A helical minibinder against a sea cucumber death domain-containing protein

A single glutamine, set in a helix of the target, meets both helices of the starting binder through packing and hydrogen bonds. The target is a death domain-containing protein from Stichopus japonicus, possibly just one domain of it, and the binder is a 69-residue minibinder. Every structure and outcome described here is computed, so all that is said about binding is prediction rather than measurement.

Target sequence: MYVISGECPKKGEVMANADDKAWKYGCMKTSVAQQLTYDDCQGIASLLDWPPAVAENMKNGLSLLRELEKKSLLSADDVEPLKKYLVQTEHHQAAAEVDKYREPIVEDCVDGQDNKQQQKPDYTKPHMKQEVTDSCLSLVAQKLGGVWKQFAIQKLKLTPAEIDICTYNNRDNLPDVIFDCLYKWKTNKSTLATFGLLAKLLFEFGCAREVWIVLESPE

Starting binder: NEIEELILQIRLLILMLKRLKQLKREYNKSKSKKRKRYLKREIKRLKKRIKRQKKIIRDDYEEIIKKAQ

Co-folded model of the target and the binder:
């Protein structure tokens, strides 16, 4: 009924329990499935040339993952084909869930180190010249965090007065303040406010990949 | 097995419901009309996905019960 947690747990990840791995695999599968609509699943099935009957019988992302397991293209010990397919169909948020499952979290090692080999946004993608959508501005606003004012001044080139207006208009809601700043910038730049330009500004400012990745692969 | 698959489908529904709650909170807190419009669209789309997910779970449960009889 309930998990027994009174045992002496091991430090770190040295002695991973088989039940822990199975649970984490299930968490990865459900998190990936949440990122995939029915149409997304149809696109992946098309990439893999699955017969129409197989594709038509898929109900959601969990059906897709089950089919990959049946074809020996996915298991708890081999998630690389799944990541490959997700990247190829530009589902990078879902691909990130696969990465979280594979790699132990080493968060404290990154806090004090320079990110000198960080991947640049892929500016060659066709949509990078398109005007950034409001949905992507909202997602960036949710991720940008405490450095937002410095970013708005230094990269968006908003005046302190413009920032004060955004702050006043959206008191007590930081994502709204940030969104209004991004929206003001988009309005000022018009058609030049592209996915690529915003991604470049965020990358150059030093923002983590998770802040700008939605601009590389908008859904 | 079929029970394990049903459990995964339920876990997915729980994730969808948590995201819906979060989107509703963000909508209620937002003072930006533009952001509210975006959040309203996202809430509507997620509600449709949740409705379908509930049907998937119901159908899977009934199939399991039918086979157990």
């Amino acid at each position: 009924m309930y998990v027994i947690s009174g045992e002496c747990p091991k430090k770190g990840e040295v002695m991973a329990n088989a039940d822990d791995k199975a649970w984490k695999y299930g968490c990865m599968k459900t998190s990936v499935a949440q990122q995939l609509t029915y149409d997304d699943c149809q696109g992946i099935a098309s990439l893999l040339d699955w017969p129409p009957a197989v594709a038509e019988n898929m109900k959601n992302g969990l059906s897709l993952l089950r089919e990959l397991e049946k074809k020996s293209l996915l298991s708890a010990d081999d998630v690389e084909p799944l990541k490959k397919y997700l990247v190829q169909t530009e589902h990078h948020q879902a691909a990130a869930e696969v990465d979280k499952y594979r790699e132990p979290i080493v968060e404290d090692c990154v806090d004090g180190q320079d990110n000198k080999q960080q991947q640049k946004p892929d500016y060659t993608k066709p949509h990078m010249k398109q005007e950034v959508t409001d949905s992507c501005l909202s997602l960036v606003a949710q991720k940008l965090g405490g450095v937002w004012k410095q970013f708005a001044i230094q990269k968006l080139k908003l005046t302190p007065a413009e920032i004060d207006i955004c702050t006043y208009n959206n008191r007590d809601n930081l994502p709204d303040v940030i969104f209004d700043c991004l929206y003001k910038w988009k309005t000022n730049k018009s058609t030049l406010a592209t996915f690529g330009l915003l991604a470049k500004l965020l990358f150059e400012f030093g923002c983590a990949r998770e802040v700008w990745i939605v601009l590389e692969s908008p859904e | 097995n079929e029970i394990e698959e049903l459990i995964l489908q339920i876990r997915l529904l729980i994730l969808m419901l948590k995201r819906l709650k979060q989107l509703k909170r963000e909508y209620n807190k937002s003072k930006s009309k533009k952001r509210k419009r975006y959040l309203k669209r996202e809430i509507k789309r997620l509600k449709k996905r949740i409705k379908r997910q509930k049907k998937i779970i119901r159908d899977d449960y009934e199939e399991i019960i039918k086979k157990a009889q």

That glutamine is the target's Q34. The binder's first helix lies across it and nearby target residues G26, A33 and L62, while the second reaches target K59 and N60. Mutations are always in the binder, and each mutant is compared with the parent, the best design so far.

1. The first mutant combines L12→Y and I56→W. L12 packs against target A33, Q34 and L62, and I56 against target K59 and N60. The mutant ranks worse. The binder shifts, Y12 moves to target C27 and T30, and W56 takes over the leucine's former partners. Binder Q9 loses its hydrogen bond to target N60. The two rings may be too bulky for the original fit.

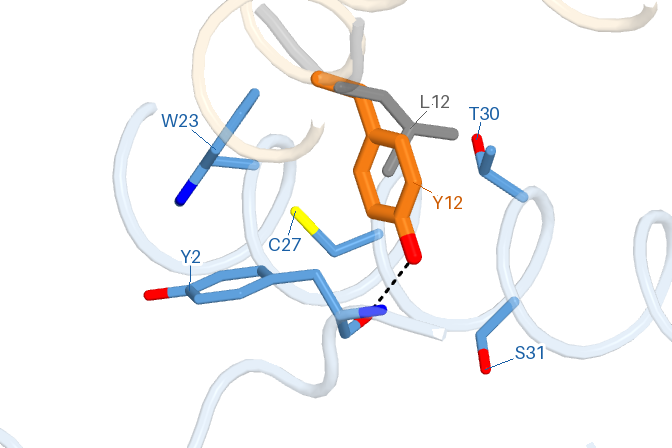
L12→Y near target W23, C27 and T30, with the old binder laid onto the new pose; the old side chain is gray, the new one orange and the target's residues blue. Dashes in these pictures mark polar contacts in a single prediction; the text follows the consensus of the predictions, so the two can differ.

2. R11→W comes with Y38→M. R11 lies against target W23 and G26 and hydrogen-bonds to the W23 backbone, while Y38 has no steady contact. This pair scores below the parent. W11 spreads onto target C27 and T30 but gives up the hydrogen bond, and M38 only grazes the target. Wider packing brings no net gain, and either mutation could be responsible.

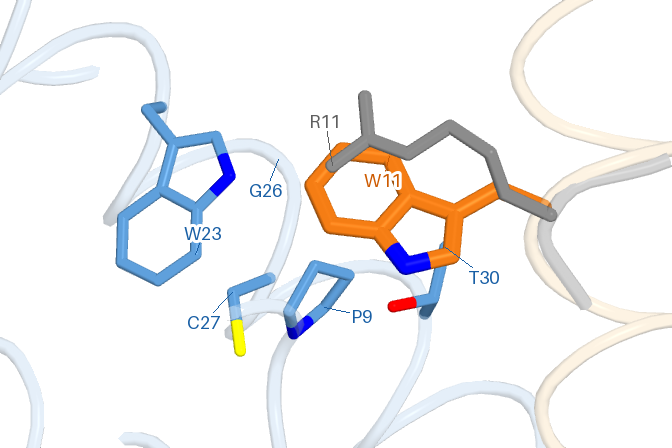
R11→W beside target W23, G26, C27 and T30.

3. E5→K reverses a charge that sits near the target's like-charged E69, and S30→H alters a loop residue with no lasting contact. The mutant underperforms badly in silico and cannot be placed with confidence. Target R66 and K70 are also nearby, so a lysine may exchange one repulsion for another.

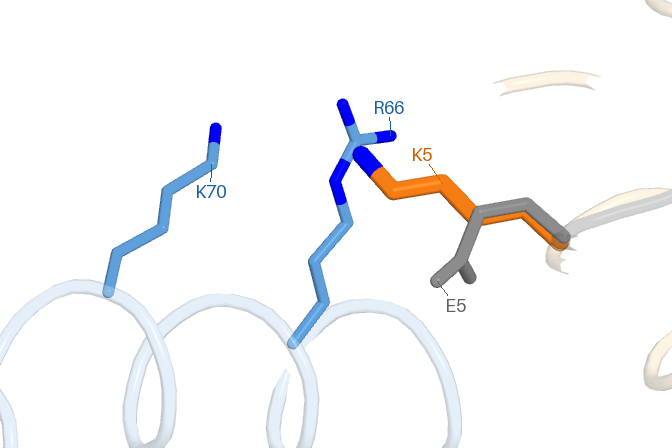
E5→K near target R66 and K70, with the mutant laid onto the parent's pose.

4. L8→M and R49→K both act at the interface. L8 rests on target G26, and R49 hydrogen-bonds to the backbone of target A33, Q34 and L36. The result ranks worse. M8 adds packing with target K29 and L62, but K49 retains only the bond to Q34. Arginine's broad guanidinium can span neighboring carbonyls more readily than lysine's amine, which may explain the decline.

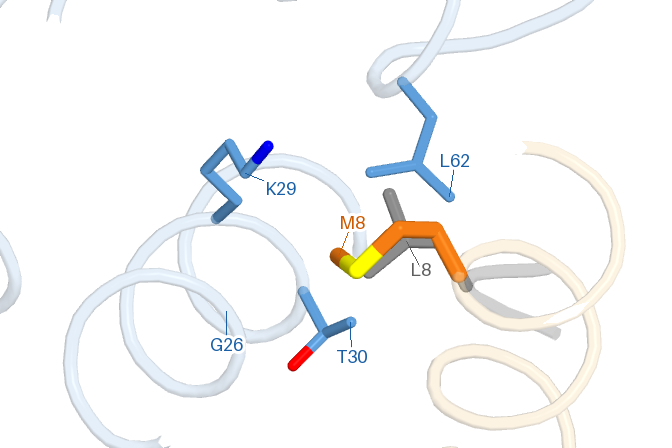
L8→M among target G26, K29, T30 and L62.

5. R35→K changes a residue that just brushes target P175, and R49→Y replaces the arginine bonded to the target backbone. The mutant scores far below the parent, and its pose is uncertain. Position 49 is the likelier cause, since tyrosine cannot reproduce arginine's array of hydrogen-bond donors.

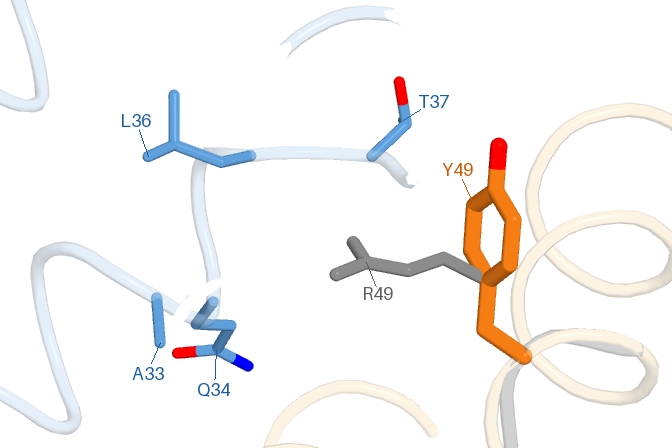
R49→Y near target A33, Q34, L36 and T37, with the mutant laid onto the parent's pose.

6. Q9→N, R11→M and M16→L all fall in the first helix. Q9 hydrogen-bonds to target N60 and packs on L62, R11 contacts target W23 and G26, and M16 grazes target Q34. The mutant outperforms the parent in silico, and all three mutations are carried forward. In a shifted pose, N9 keeps the glutamine's contacts, M11 lies on target W23, C27 and T30, and L16 remains marginal. Binder L8 gains target T30 and L62. Closer nonpolar packing is a plausible reason, though no one mutation can be credited.

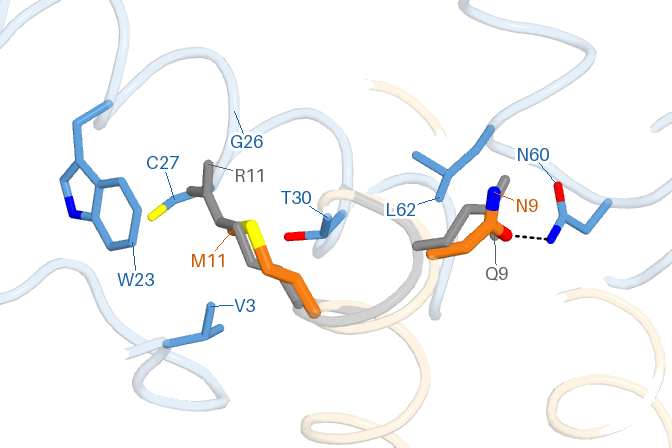
R11→M and Q9→N with target W23, C27, T30, N60 and L62.

7. E26→N is paired with R35→Y. E26 has only a glancing contact with target N173, whereas R35 now hydrogen-bonds to target S138, forms a salt bridge with D176 and packs on F179. The mutant ranks level with the parent, which is retained. The pose moves, and neither new residue holds a steady contact. The arginine's interactions apparently contribute little.

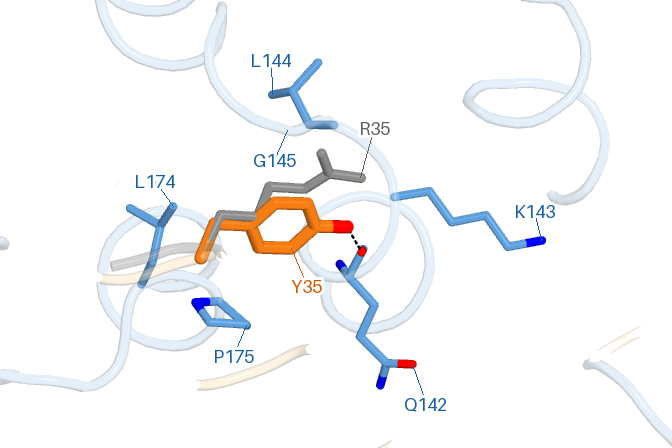
R35→Y near target Q142, K143, L174 and P175, with the old binder laid onto the new pose.

8. This mutant carries E5→D, I14→T and R49→K. E5 packs against target R66, I14 has no regular partner, and R49 grips the target backbone around Q34. It ranks far worse. The binder shifts and D5 forms a salt bridge with R66, but K49 again bonds only to Q34, and T14 makes no steady contact. The weakened grip is a suspect, as is the lower helix propensity of aspartate and threonine.

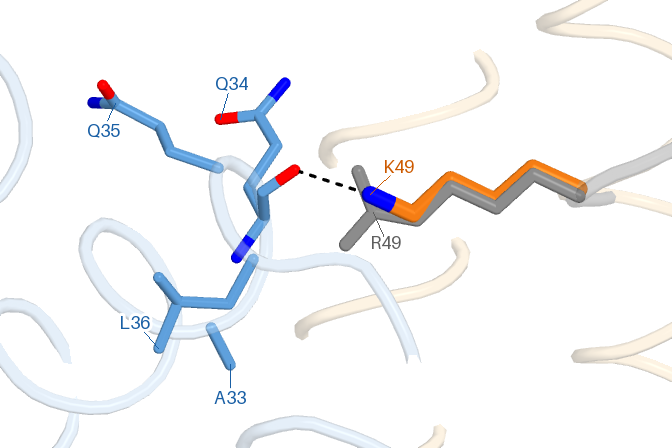
R49→K beside target A33, Q34, Q35 and L36.

9. L15→M and R52→I replace a leucine lying on target T30 and Q34 and an arginine bonded to the backbone of target K59. Together they underperform in silico. M15 keeps the leucine's partners, I52 loses steady contact, and binder L8 comes away from T30. The missing hydrogen bond, which isoleucine's side chain cannot supply, may account for the drop.

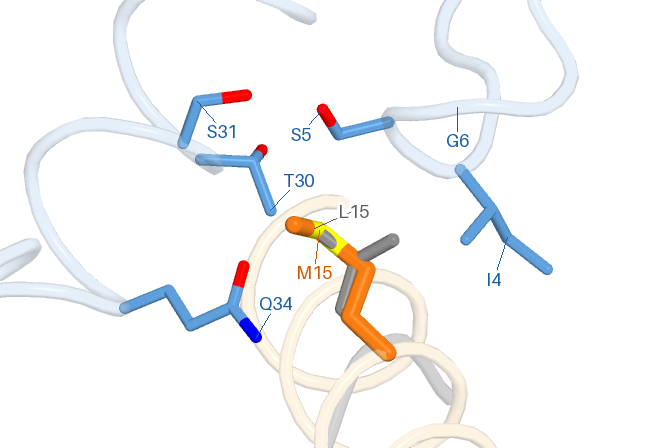
L15→M near target G6, T30, S31 and Q34.

10. N1→W alters the terminal residue, which skims target R66, and L12→N alters the leucine seated among target A33, Q34 and L62. The mutant scores far below the parent, with no reliable pose. A polar amide is probably a poor substitute in this sheltered spot, although the tryptophan is not tested separately.

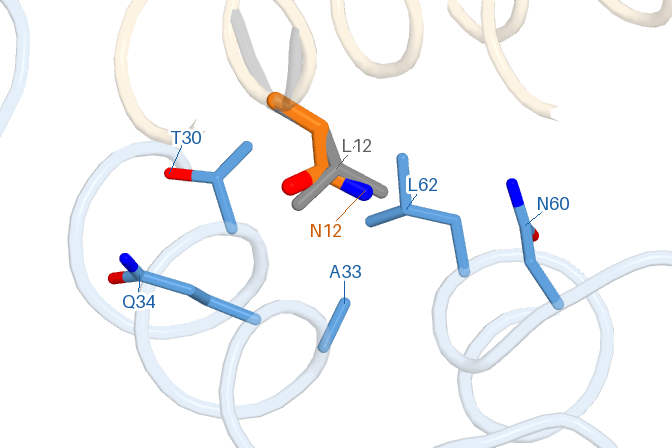
L12→N among target A33, Q34 and L62, with the mutant laid onto the parent's pose.

11. R19→E accompanies K48→R. R19 makes slight contact with target Q34, and K48 makes none that persists. This mutant ranks better and becomes the parent, with both mutations kept. E19 hydrogen-bonds to Q34, while R48 stays out of the interface. A carboxylate is a good acceptor for a glutamine amide, so the new bond is the likeliest source of the gain.

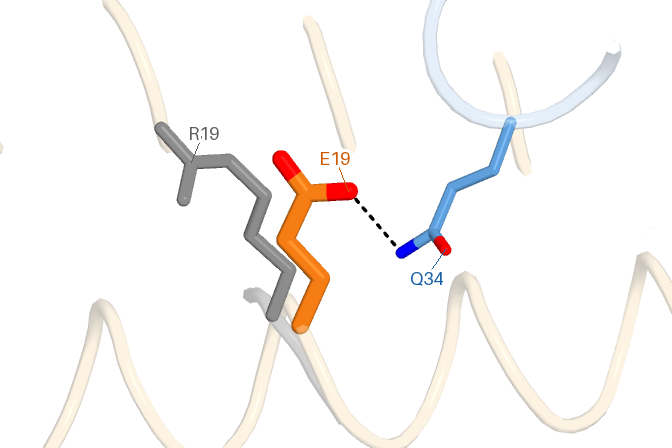
R19→E beside target Q34.

12. E19→K, E26→R and K31→W are made together. E19 bonds to target Q34, E26 has no steady partner, and loop residue K31 makes a backbone hydrogen bond to target D176. The mutant scores below the parent. The pose shifts, K19 only brushes Q34, and neither R26 nor W31 engages the target. This fits a preference for an acceptor at position 19, though the lost loop contact may also count.

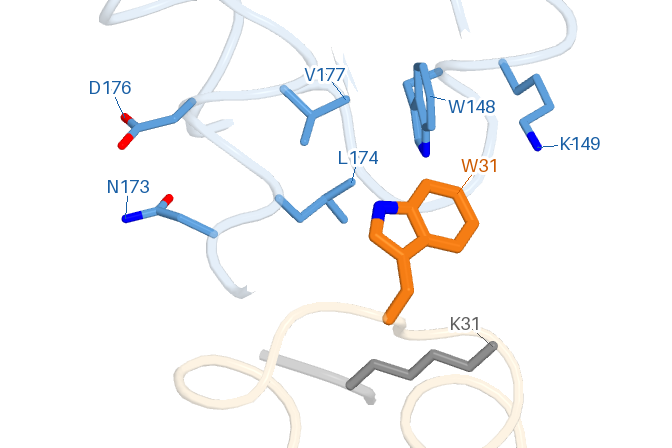
K31→W near target W148, N173, L174 and D176.

13. L12→F enlarges the residue packed on target A33, Q34 and L62, and E19→R restores arginine in place of the glutamate bonded to Q34. The mutant ranks far worse, and no pose is predicted with confidence. Earlier parents dock with R19, so crowding by the phenyl ring is the stronger suspect.

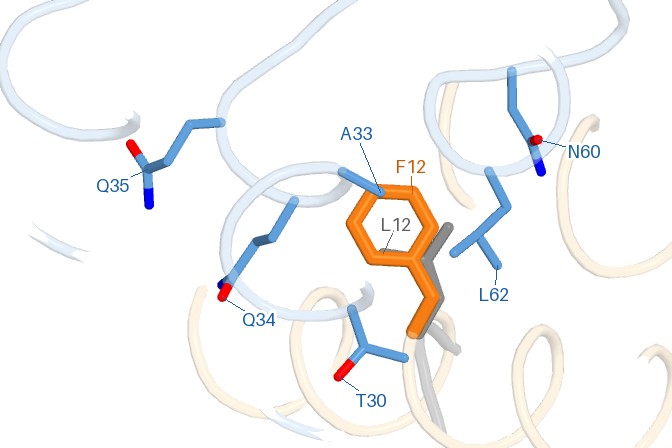
L12→F among target A33, Q34 and L62, with the mutant laid onto the parent's pose.

14. R35→E and E42→I lie in the second helix, where R35 rests on target F179 and E42 has no steady contact. The pair outperforms the parent in silico and is carried forward. The pose changes: E35 packs on target I165 and hydrogen-bonds to N169, binder K34 meets target Y168, and binder E26 forms a salt bridge with target K184, despite lying near E162. I42 still lacks a partner. The gain probably reflects this new seating, which either mutation may promote.

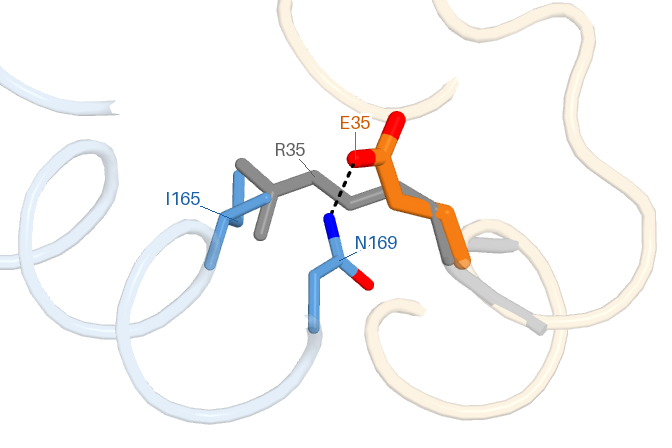
R35→E with target I165 and N169, with the old binder laid onto the new pose.

15. L12→I and L15→A change both leucines that flank target Q34; L12 also touches target A33 and L62, and L15 touches target T30. The mutant scores far below the parent. I12 reaches T30 but loses L62, A15 keeps only its packing on Q34, and binder N9 also leaves L62. Altered branching at one position and lost volume at the other probably loosen the nonpolar core.

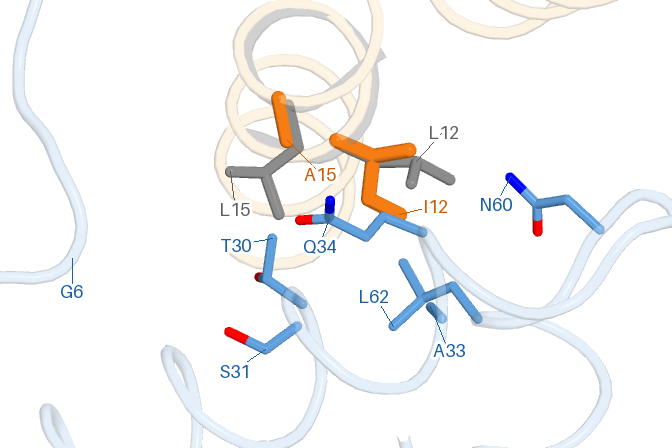
L12→I and L15→A near target T30, A33, Q34 and L62.

16. L23→N, E26→N and E35→Y replace the residues that meet target A161, K184, and I165 and N169, respectively. The mutant underperforms in silico. The binder shifts, neither asparagine keeps a steady contact, and Y35 moves to target D164. Binder K34 and L39 lose target Y168 and I165. The mutations at 26 and 35 echo the neutral ones of mutant 7, but here they appear to dismantle a more useful patch.

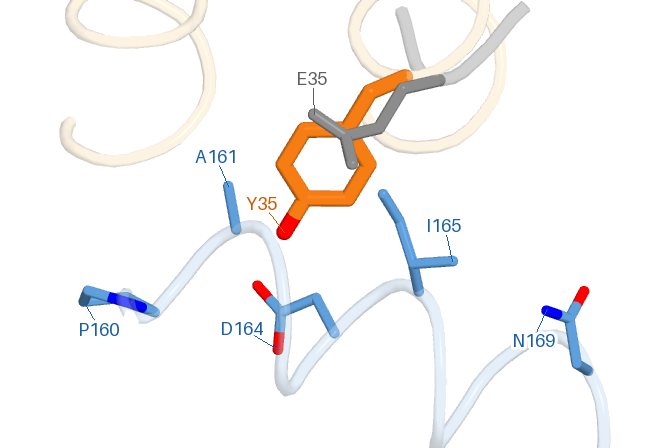
E35→Y near target A161, D164, I165 and N169.

17. L8→V shortens a side chain packed on target G26, T30 and L62, and L39→E puts a charge in place of the leucine on target I165. The mutant ranks far worse and has no dependable pose. Valine may fall short of its partners, and glutamate may suit this nonpolar contact poorly; the two effects cannot be separated.

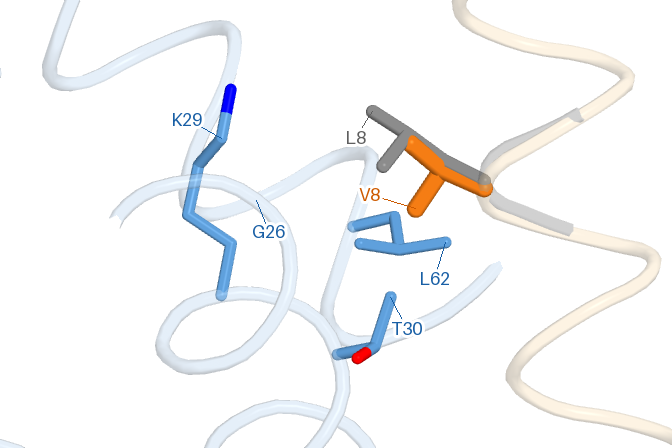
L8→V among target G26, T30 and L62, with the mutant laid onto the parent's pose.

18. E5→Q removes the charge from a salt bridge with target R66, and L23→V trims the residue on target A161. The mutant scores about the same, so the parent stays. Q5 packs on R66 and hydrogen-bonds to the backbone of target L62, while V23 hardly reaches A161. Neither the salt bridge nor full packing at position 23 seems essential.

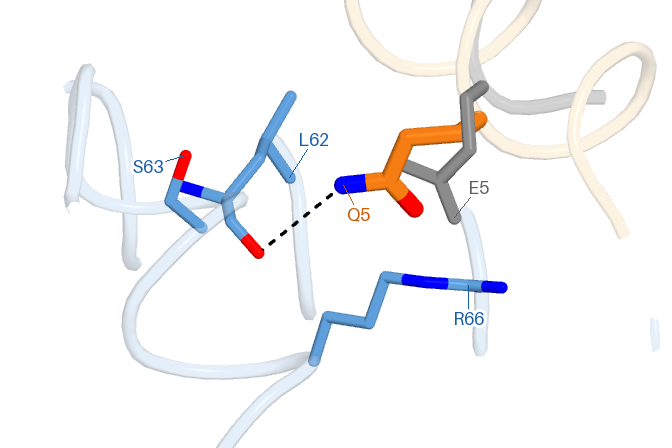
E5→Q beside target L62, S63 and R66.

The best design is mutant 14, which ranks far better than the start and has a confidently predicted interface. It carries Q9→N, R11→M, M16→L, R19→E, R35→E, E42→I and K48→R.

Final binder: NEIEELILNIMLLILLLKELKQLKREYNKSKSKKEKRYLKRIIKRLKRRIKRQKKIIRDDYEEIIKKAQ

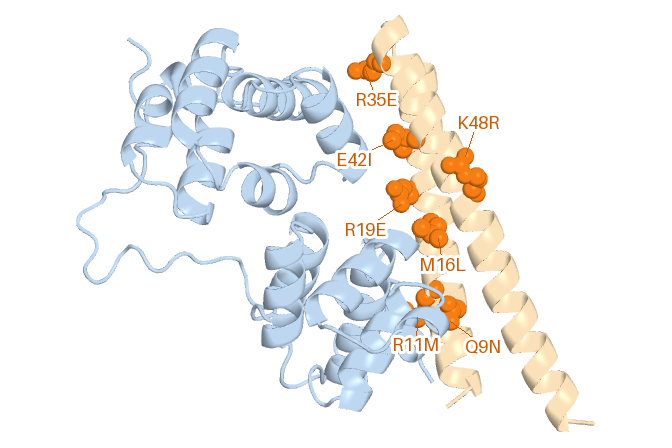
The whole final complex, with the target pale blue, the binder pale orange and the side chains that differ from the start shown as orange spheres.

Because every mutant combines mutations, the preferences of individual positions are inferences. The predictions favor leucines at binder positions 8, 12 and 15, covering target G26, T30, A33, Q34 and L62, with methionine at 11 on target C27 and T30. Around this core they favor an acceptor at 19 for target Q34, arginine at 49 for the target backbone from A33 to L36, and an amide at 9 for target N60. Binder Q53, I56 and D60 complete the contact with target K59 and N60.

On a second patch, the predictions favor glutamate at 35 for target I165 and N169, supported by binder L39 on I165, K34 and Y38 on target Y168, and E26 beside target K184. Position 5 accepts glutamate or glutamine next to target R66. The changes to avoid, on this computed evidence, are aromatic, polar or β-branched replacements for L12, smaller residues at 8 or 15, lysine or tyrosine at 49, a positive charge at 5 or 19, and glutamate at 39.